# Designing an antibody Fv against a transcriptional antiterminator

A loop tyrosine, followed directly by a lysine, was the most distinctive residue of this site on a transcriptional antiterminator from Gammaproteobacteria. The binder was an antibody Fv.

Target sequence, possibly a single domain: MTSHISCDAHDYFEIVCMRRSLIKVTTYNNQEYKGVPYSIDIIERKERLKIETYKGSESILLIDIIKLEAIGNKVTAHNFCVEW

Starting Fv: VH: EVKLHQSGAELVNPGASVKISCKAPGYDINWLVAEWVKQRPGHGLEWIGEIWPEHEYGNYNEKFKDKATFTADTSSNTAYMQLSSLTSDDSAVYYCAKGAIIYWGQGTTVTVSS VL: DIELTQSPSSMYASLGERVTITCKASQDIDNDLNWFQQKPGKSPKTLIYHANKLKDGVPSRFSGSGSGQDYSLIISSLEFEDMGIYYCLQYKKEPFTFGGGTKLELK

The predicted pose of the binder on its target:
């Protein structure tokens, strides 16, 4: 079993950070996070999405994420929904 | 400490519209999200919705989606809520807030004349 | 919608008394709950955020506890200036909702 996400899924996270998209992220335990992502950090070979939410900054393991939605962007093509 | 400043009290006729402003101080120039709350005697506190100013993304409580419209001006660090088609039920104190509703504005009283 | 039930709706308490106000959510809100105090003619003042974190400038006699669906605001030793109406708010799930309030009066 691999402990990392696919290259395609990783690219989506990089793109939303670069664009400062408003996103919604869902984890395997049905926790939802809404905010503006700003980086992907790698600590001890584990990648984490850093997101600024209305509740403060959150750090979410990429492997725990099952759904990524980019919402509210003015450029319609920048809004999307991916699941894995 | 963040201090949100709201526009002054409004006395308006039924059927009119009002626009309430909420300005963050200049040192807090990057609002992430602004929240709006209604308070009436006998009805408690109600979340109206929020705006994400950078994206101009408004997200509304279904109860208020036909009543309230959110806008923002990031250059002046100001959020706005417009209330339309006013009735006596819209007479209330309206608050803006930020930080998961931790920092509150001083409130704006709207009185719809009978 | 997540319903918040505050208890009691009103109460009398004496100076120096320990006061506990409860807020029960209709489902797990994972500590996404704030406590506010409101005095007549004033905007709400945040006391506690994220269930148990004391906001800067709030006296240490205030504390929050609880988890899951059951939350409490505690005033360890009631002071005269603590009279007012106390509200809880959940921000776990939209629409964000408030409790009905607890009016605290001096006995």
């Amino acid at each position: 079993m691999t402990s990392h996400i696919s290259c395609d899924a990783h690219d989506y996270f990089e793109i939303v950070c670069m664009r400062r998209s408003l996103i919604k992220v869902t984890t395997y335990n049905n926790q939802e996070y809404k905010g503006v992502p700003y980086s992907i950090d790698i600590i001890e070979r584990k990648e984490r999405l850093k997101i600024e939410t209305y509740k403060g900054s959150e750090s979410i393991l990429l492997i725990d994420i099952i759904k990524l939605e980019a919402i509210g962007n003015k450029v319609t093509a920048h809004n999307f929904c991916v699941e894995w | 400490e963040v201090k949100l400043h709201q526009s002054g009290a409004e006395l308006v006729n039924p059927g009119a519209s009002v626009k309430i402003s909420c300005k963050a101080p200049g040192y807090d120039i990057n609002w992430l999200v602004a929240e709006w709350v209604k308070q009436r005697p006998g009805h408690g506190l109600e979340w109206i919705g929020e705006i994400w100013p950078e994206h101009e993304y408004g997200n509304y409580n279904e109860k208020f989606k036909d009543k309230a419209t959110f806008t923002a001006d990031t250059s002046s660090n100001t959020a706005y809520m417009q209330l339309s088609s006013l009735t006596s039920d819209d007479s209330a104190v309206y608050y803006c807030a930020k930080g998961a509703i931790i920092y509150w504005g001083q409130g704006t009283t709207v009185t719809v004349s009978s | 919608d997540i319903e918040l039930t505050q208890s009691p709706s009103s109460m009398y308490a004496s100076l120096g008394e320990r006061v506990t106000i409860t807020c029960k959510a209709s489902q797990d809100i994972d500590n996404d709950l704030n406590w506010f105090q409101q005095k007549p003619g004033k905007s709400p003042k945040t006391l506690i955020y994220h269930a148990n974190k004391l906001k800067d400038g709030v006296p240490s006699r205030f504390s929050g506890s609880g988890s899951g669906q059951d939350y409490s605001l505690i005033i360890s030793s009631l002071e005269f200036e603590d009279m007012g109406i106390y509200y809880c708010l959940q921000y776990k799930k939209e629409p964000f909702t408030f409790g009905g309030g607890t009016k605290l009066e001096l006995k």

All structures and binding effects described here came from computational prediction, and none is an experimental finding. H: and L: mark the binder's heavy and light chains, each numbered sequentially, while residues without a prefix belong to the target.

In the starting model, loop residue Tyr54 lay among H:Val33, H:Ala100, L:Tyr91 and L:Phe96. CDR-H2 covered a strand surface that included Leu22, Val36 and Ile71, and acidic binder residues paired with Arg20, Lys34 and Lys55. Each design was made from the current lead and compared with it.

## H:Gly99→Asp

Predicted affinity increased with H:Gly99→Asp. Both residues only grazed Tyr54 from this CDR-H3 position, and neighbouring H:Ala100 stopped packing against that ring, so the contacts did not explain the gain. Aspartate may have restricted a flexible loop or suited the nearby positive charge. This design became the current lead.

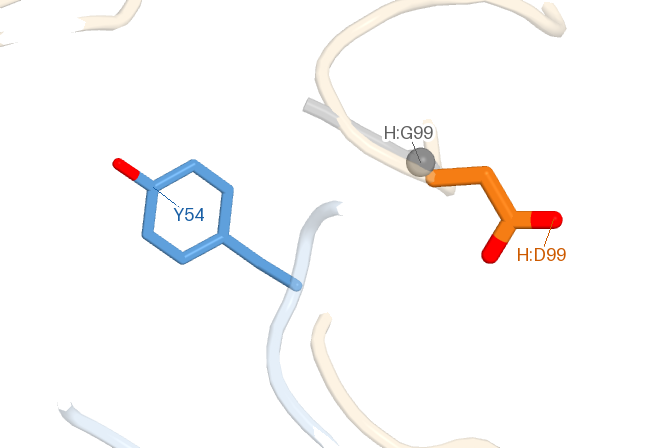
H:Gly99→Asp beside Tyr54, with the old side chain in gray, the new one in orange and target residues in blue. The close-ups each come from a single predicted structure, whose polar contacts are dashed; a bond that most other predictions lack is treated as absent in the text.

## H:Tyr57→Asn

H:Tyr57→Asn decreased predicted affinity. The CDR-H2 tyrosine had lain across Leu22, Ile71 and Gly72, whereas asparagine reached only Leu22. The salt bridge between L:Glu94 and Lys34 also disappeared. A small amide was probably a poor substitute for a broad ring on this nonpolar patch.

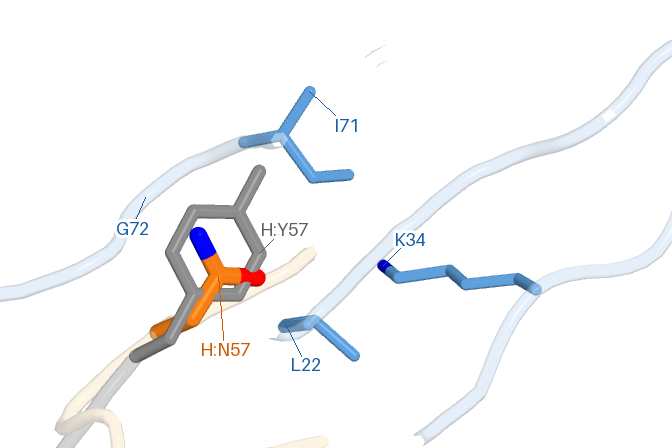
H:Tyr57→Asn with Leu22, Lys34, Ile71 and Gly72.

## H:Glu56→Tyr

With H:Glu56→Tyr, predicted affinity decreased. The CDR-H2 glutamate had brushed against loop residue Lys74, while tyrosine found no lasting partner. Even a loosely placed carboxylate can attract a lysine, and losing that attraction may have mattered.

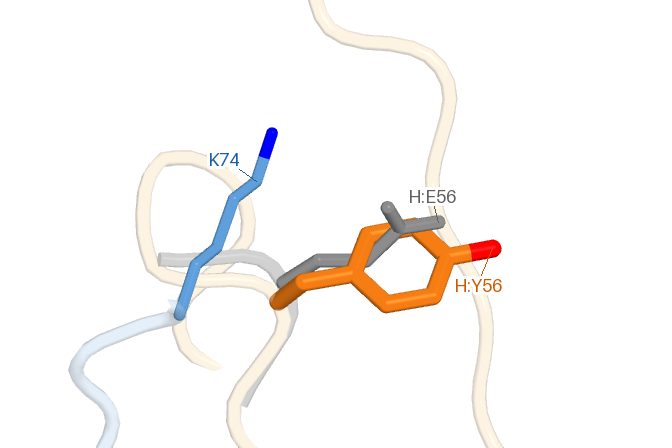
H:Glu56→Tyr near Lys74.

## H:Trp52→Leu

The replacement H:Trp52→Leu brought a large decrease in predicted affinity. From CDR-H2, tryptophan had covered Leu22 and the strand segment Lys34, Gly35 and Val36. With leucine, the complex could not be modelled reliably, so its contacts were unknown. Glycine leaves a strand's backbone exposed, and a flat indole probably fitted that surface better than a short, branched chain.

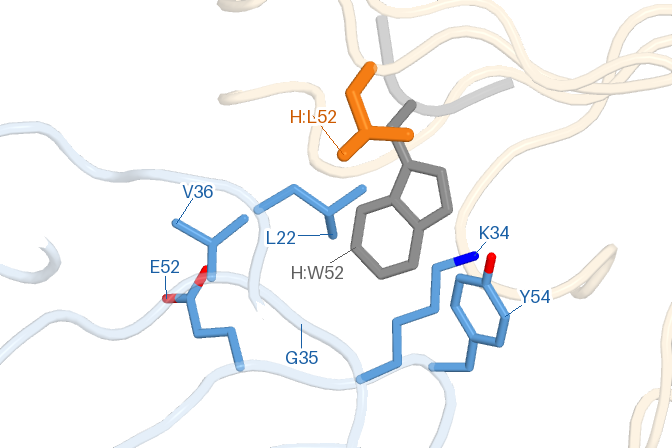
H:Trp52→Leu with Leu22, Lys34, Gly35, Val36, Glu52 and Tyr54.

## H:Leu32→Tyr

Predicted affinity decreased when H:Leu32→Tyr was introduced in CDR-H1. Leucine had rested against Val36, Glu52 and Thr53, and tyrosine kept Val36 and Glu52 but lost Thr53. Meanwhile H:Trp52 gained contact with Thr53 and Tyr54. The bulkier ring may have shifted an already snug arrangement.

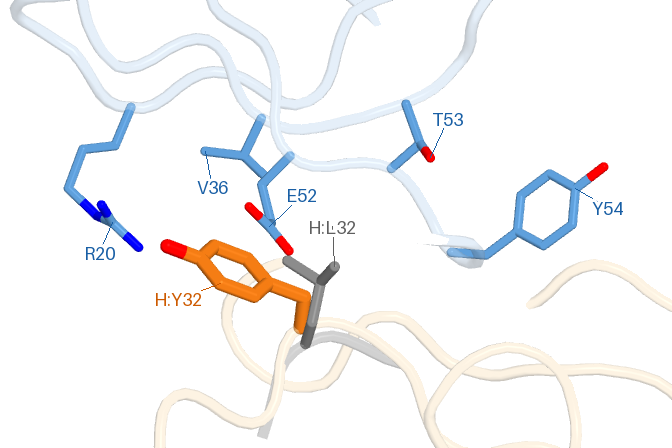
H:Leu32→Tyr with Arg20, Val36, Glu52, Thr53 and Tyr54.

## L:Phe96→Leu

L:Phe96→Leu led to a decrease in predicted affinity. The CDR-L3 phenylalanine had pressed against Tyr54, but leucine held no consistent contact with the target. H:Ala100 regained its packing with Tyr54, apparently without compensating. Leucine likely lacked the reach and surface of a ring.

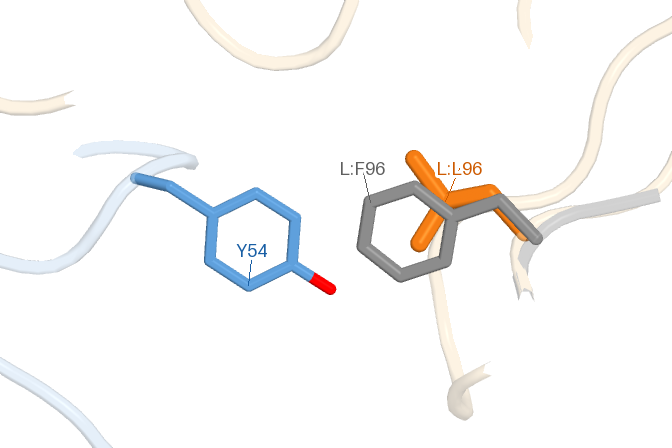
L:Phe96→Leu beside Tyr54.

## L:Phe96→Trp

L:Phe96→Trp increased predicted affinity. Tryptophan kept the contact with Tyr54, and H:Ala100 again lay against that residue, although packing was lost between L:Tyr91 and Tyr54 and between L:Asp32 and Lys55. Together with the leucine result, this suggested that a larger aromatic face suited the target's tyrosine. The design became the current lead, with H:Asp99 carried forward.

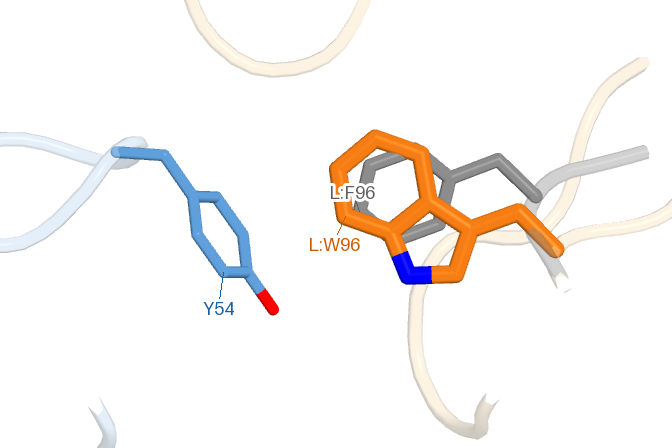
L:Phe96→Trp beside Tyr54.

## L:Glu94→Leu

After L:Glu94→Leu, predicted affinity decreased sharply. The CDR-L3 glutamate had formed a salt bridge with Lys34, whereas leucine made no stable contact. H:Glu50 lost its own salt bridge to Lys34, H:Ala100 its packing with Tyr54, and L:Lys92 its hydrogen bond to Gln31. Removing one carboxylate thus seemed to unsettle a wider network around the lysine.

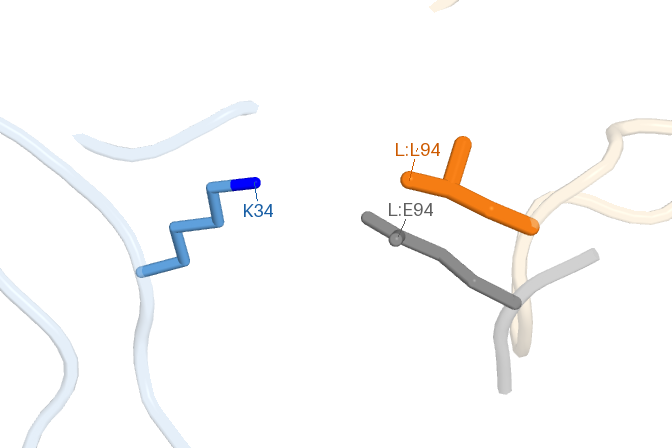
L:Glu94→Leu near Lys34.

## H:His55→Gln

An increase in predicted affinity followed H:His55→Gln in CDR-H2. Histidine had hydrogen-bonded to the backbone of Arg20 and Leu22 and leaned on Leu22. Glutamine kept the Arg20 bond and the Leu22 packing, gave up the Leu22 bond, and extended to Ser21 and Gly72. H:Glu54 also settled against Arg20, while H:Ala100 lost its packing with Tyr54 and L:Lys92 its bond to Gln31.

The flexible amide may have followed this surface more closely than a rigid ring could. This design became the current lead, retaining H:Asp99 and L:Trp96.

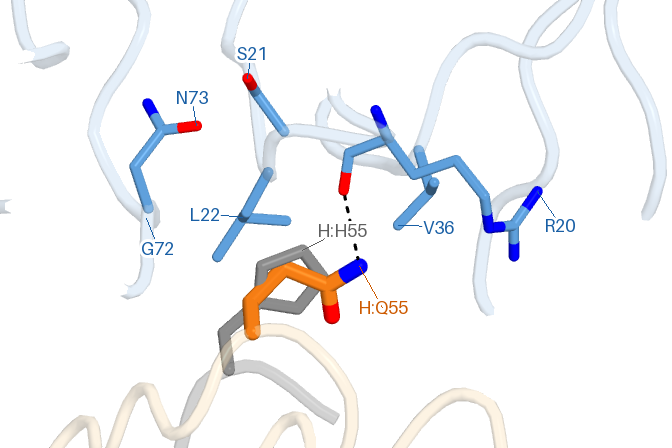
H:His55→Gln with Arg20, Ser21, Leu22, Val36, Gly72 and Asn73.

## H:Ala34→Val

H:Ala34→Val left predicted affinity essentially unchanged. Neither residue engaged the target from this CDR-H1 position, although H:Ala100 recovered its packing with Tyr54. The extra bulk appeared to be tolerated, but it was not carried forward.

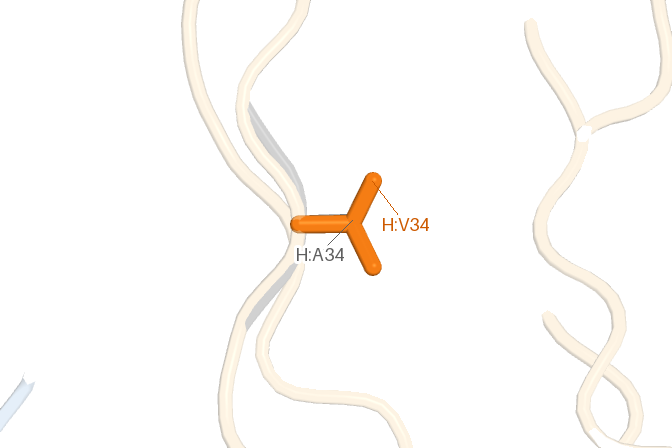
H:Ala34→Val, with no target residue close enough to be drawn.

## H:Ile29→Lys

Predicted affinity held about level with H:Ile29→Lys. This CDR-H1 position had no persistent target contact before or after. Elsewhere, H:Glu50 gained packing and a hydrogen bond with Tyr54, and H:Glu56 formed a salt bridge with Lys74. These additions brought no net predicted benefit, and the current lead stood.

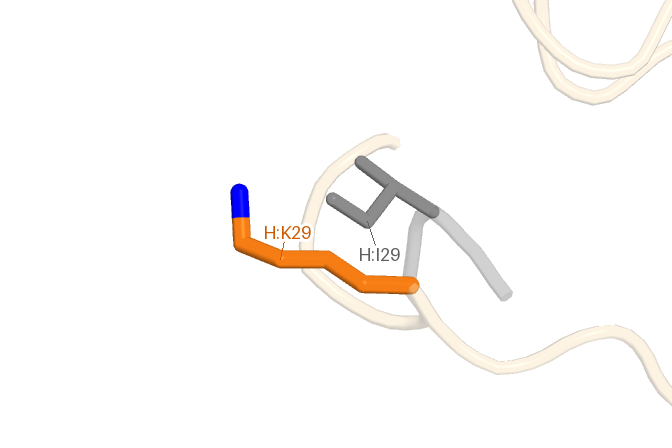
H:Ile29→Lys, with no target residue near enough to show.

## H:Asn59→Ala

H:Asn59→Ala made little difference to predicted affinity. Asparagine and alanine both sat at the fringe of Lys34, and H:Ala100 regained its packing with Tyr54. The amide at this CDR-H2 position probably contributed little, and the replacement was not kept.

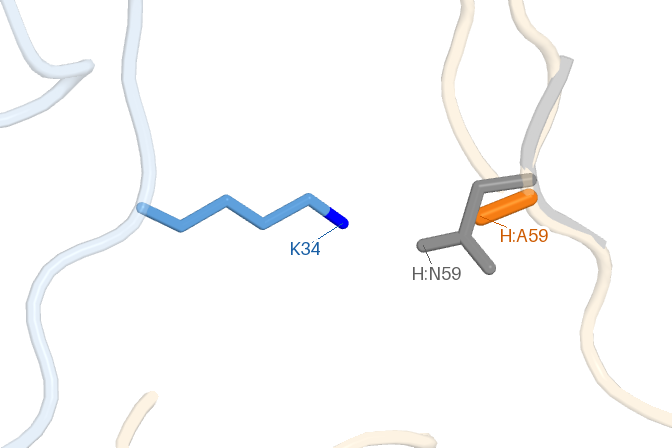
H:Asn59→Ala near Lys34.

## L:Asn31→Lys

With L:Asn31→Lys, predicted affinity stayed about the same. Neither side chain made regular contact with the target from CDR-L1, so the added charge presumably lay too far away to matter. The current lead remained in place.

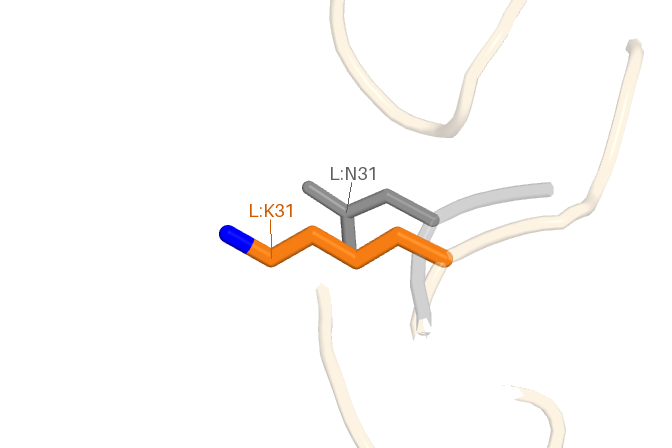
L:Asn31→Lys, with no target residue within drawing range.

## H:Glu56→Gly

Predicted affinity decreased with H:Glu56→Gly. In the current lead the glutamate lay against Lys74, which glycine hardly reached, and adjacent H:Gln55 lost Ser21 and Gly72. Since both tyrosine and glycine did worse here, the acidic side chain probably helped to position CDR-H2 beside the lysine.

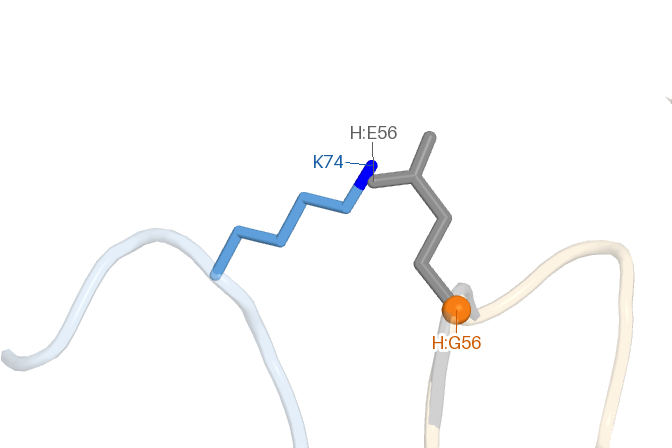
H:Glu56→Gly near Lys74.

## H:Tyr57→Arg

H:Tyr57→Arg caused a large decrease in predicted affinity. Arginine kept Leu22 and Gly72 but exchanged packing against Ile71 for a hydrogen bond to its backbone. H:Gln55 lost Ser21, while H:Ala100 regained its packing with Tyr54.

As with asparagine, the ring's cover over Ile71 was gone. Positive charge near Arg20 and Lys74 may have added a further penalty, which the new hydrogen bond could not offset.

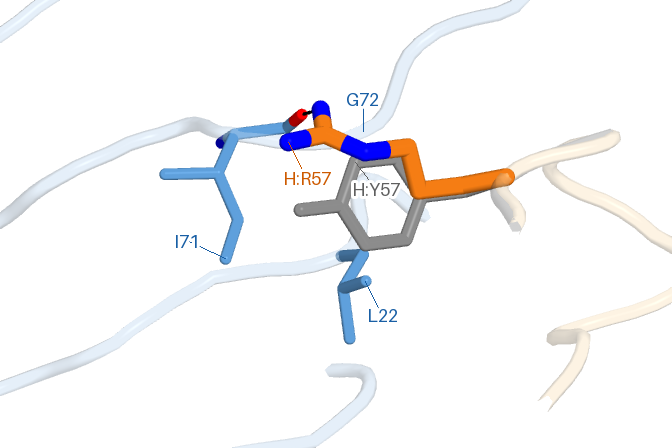
H:Tyr57→Arg with Leu22, Ile71 and Gly72.

## L:Glu94→Tyr

The design with L:Glu94→Tyr showed decreased predicted affinity. The salt bridge to Lys34 gave way to glancing contact with Lys34 and Tyr54. H:Glu56 gained a salt bridge with Lys74, but H:Gln55 lost Ser21 and Gly72, and H:Tyr57 lost Ile71. Neither leucine nor tyrosine could stand in for glutamate, which pointed to charge as the useful property.

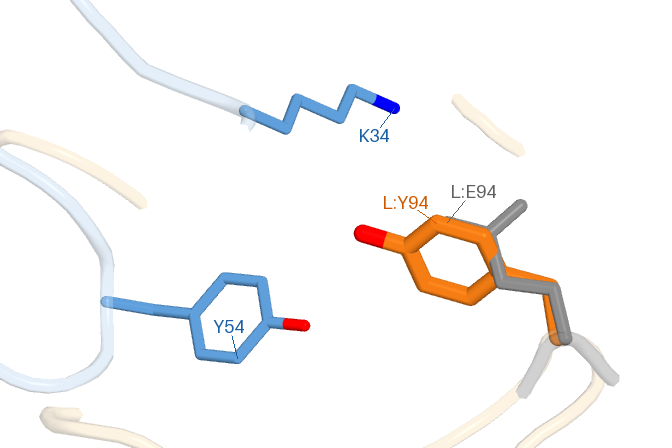
L:Glu94→Tyr with Lys34 and Tyr54.

## H:Glu54→Tyr

Predicted affinity decreased on making H:Glu54→Tyr. The CDR-H2 glutamate had both rested against Arg20 and formed a salt bridge with it, and tyrosine preserved only the packing. Aromatic rings can interact well with arginine, but here the ion pair seemed to be worth more.

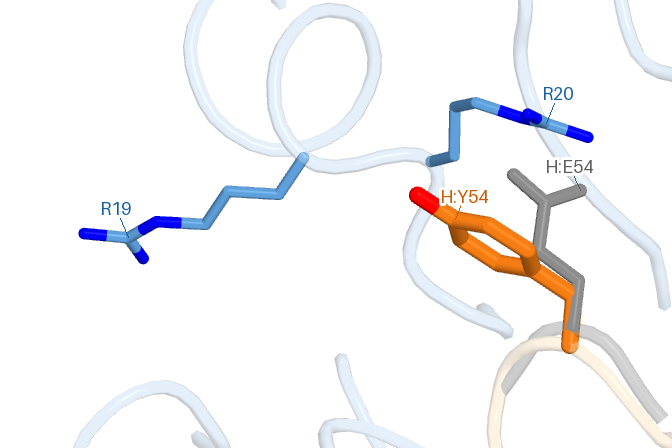
H:Glu54→Tyr with Arg19 and Arg20.

## The final design

The best design overall was H:Gly99→Asp + L:Phe96→Trp + H:His55→Gln. Its predicted affinity was far higher than that of the starting Fv, and its interface was modelled with confidence.

Final Fv: VH: EVKLHQSGAELVNPGASVKISCKAPGYDINWLVAEWVKQRPGHGLEWIGEIWPEQEYGNYNEKFKDKATFTADTSSNTAYMQLSSLTSDDSAVYYCAKDAIIYWGQGTTVTVSS VL: DIELTQSPSSMYASLGERVTITCKASQDIDNDLNWFQQKPGKSPKTLIYHANKLKDGVPSRFSGSGSGQDYSLIISSLEFEDMGIYYCLQYKKEPWTFGGGTKLELK

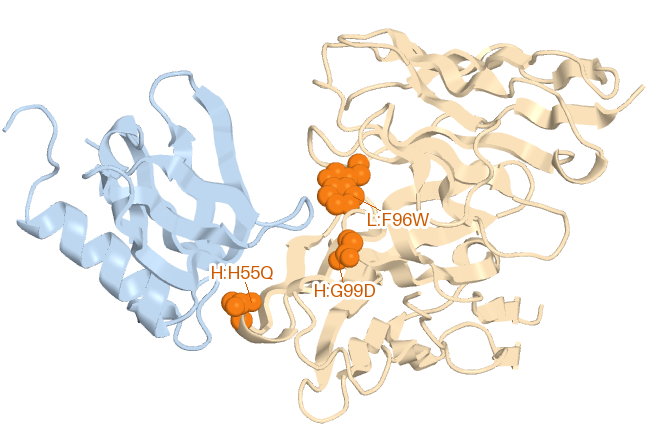
The whole final complex, with the target in pale blue, the binder in pale orange and side chains that differ from the start as orange spheres.

## What this target wanted from a binder

The predictions favored broad aromatic side chains at the core: H:Trp52 over Leu22 and the strand from Lys34 to Val36, H:Tyr57 over Leu22, Ile71 and Gly72, and L:Trp96 against Tyr54. Beside them, the more compact H:Leu32 was preferred to tyrosine at Val36 and Thr53. Glutamine suited H:55, where it bonded to the Arg20 backbone while lying along Ser21, Leu22 and Gly72.

Around this core, the models favored acidic partners for the target's basic residues: L:Glu94 for Lys34, H:Glu54 for Arg20 and H:Glu56 near Lys74. H:Glu50 and L:Asp32 also formed salt bridges, with Lys34 and Lys55 respectively, but were never varied. Aspartate was preferred to glycine at H:99 for reasons that remained unclear.

The predictions argued against shrinking the core aromatics, replacing the tested glutamates with neutral residues, or putting arginine at H:57. The replacements tried at H:29, H:34, H:59 and L:31, all with little or no target contact, left predicted affinity about where it was.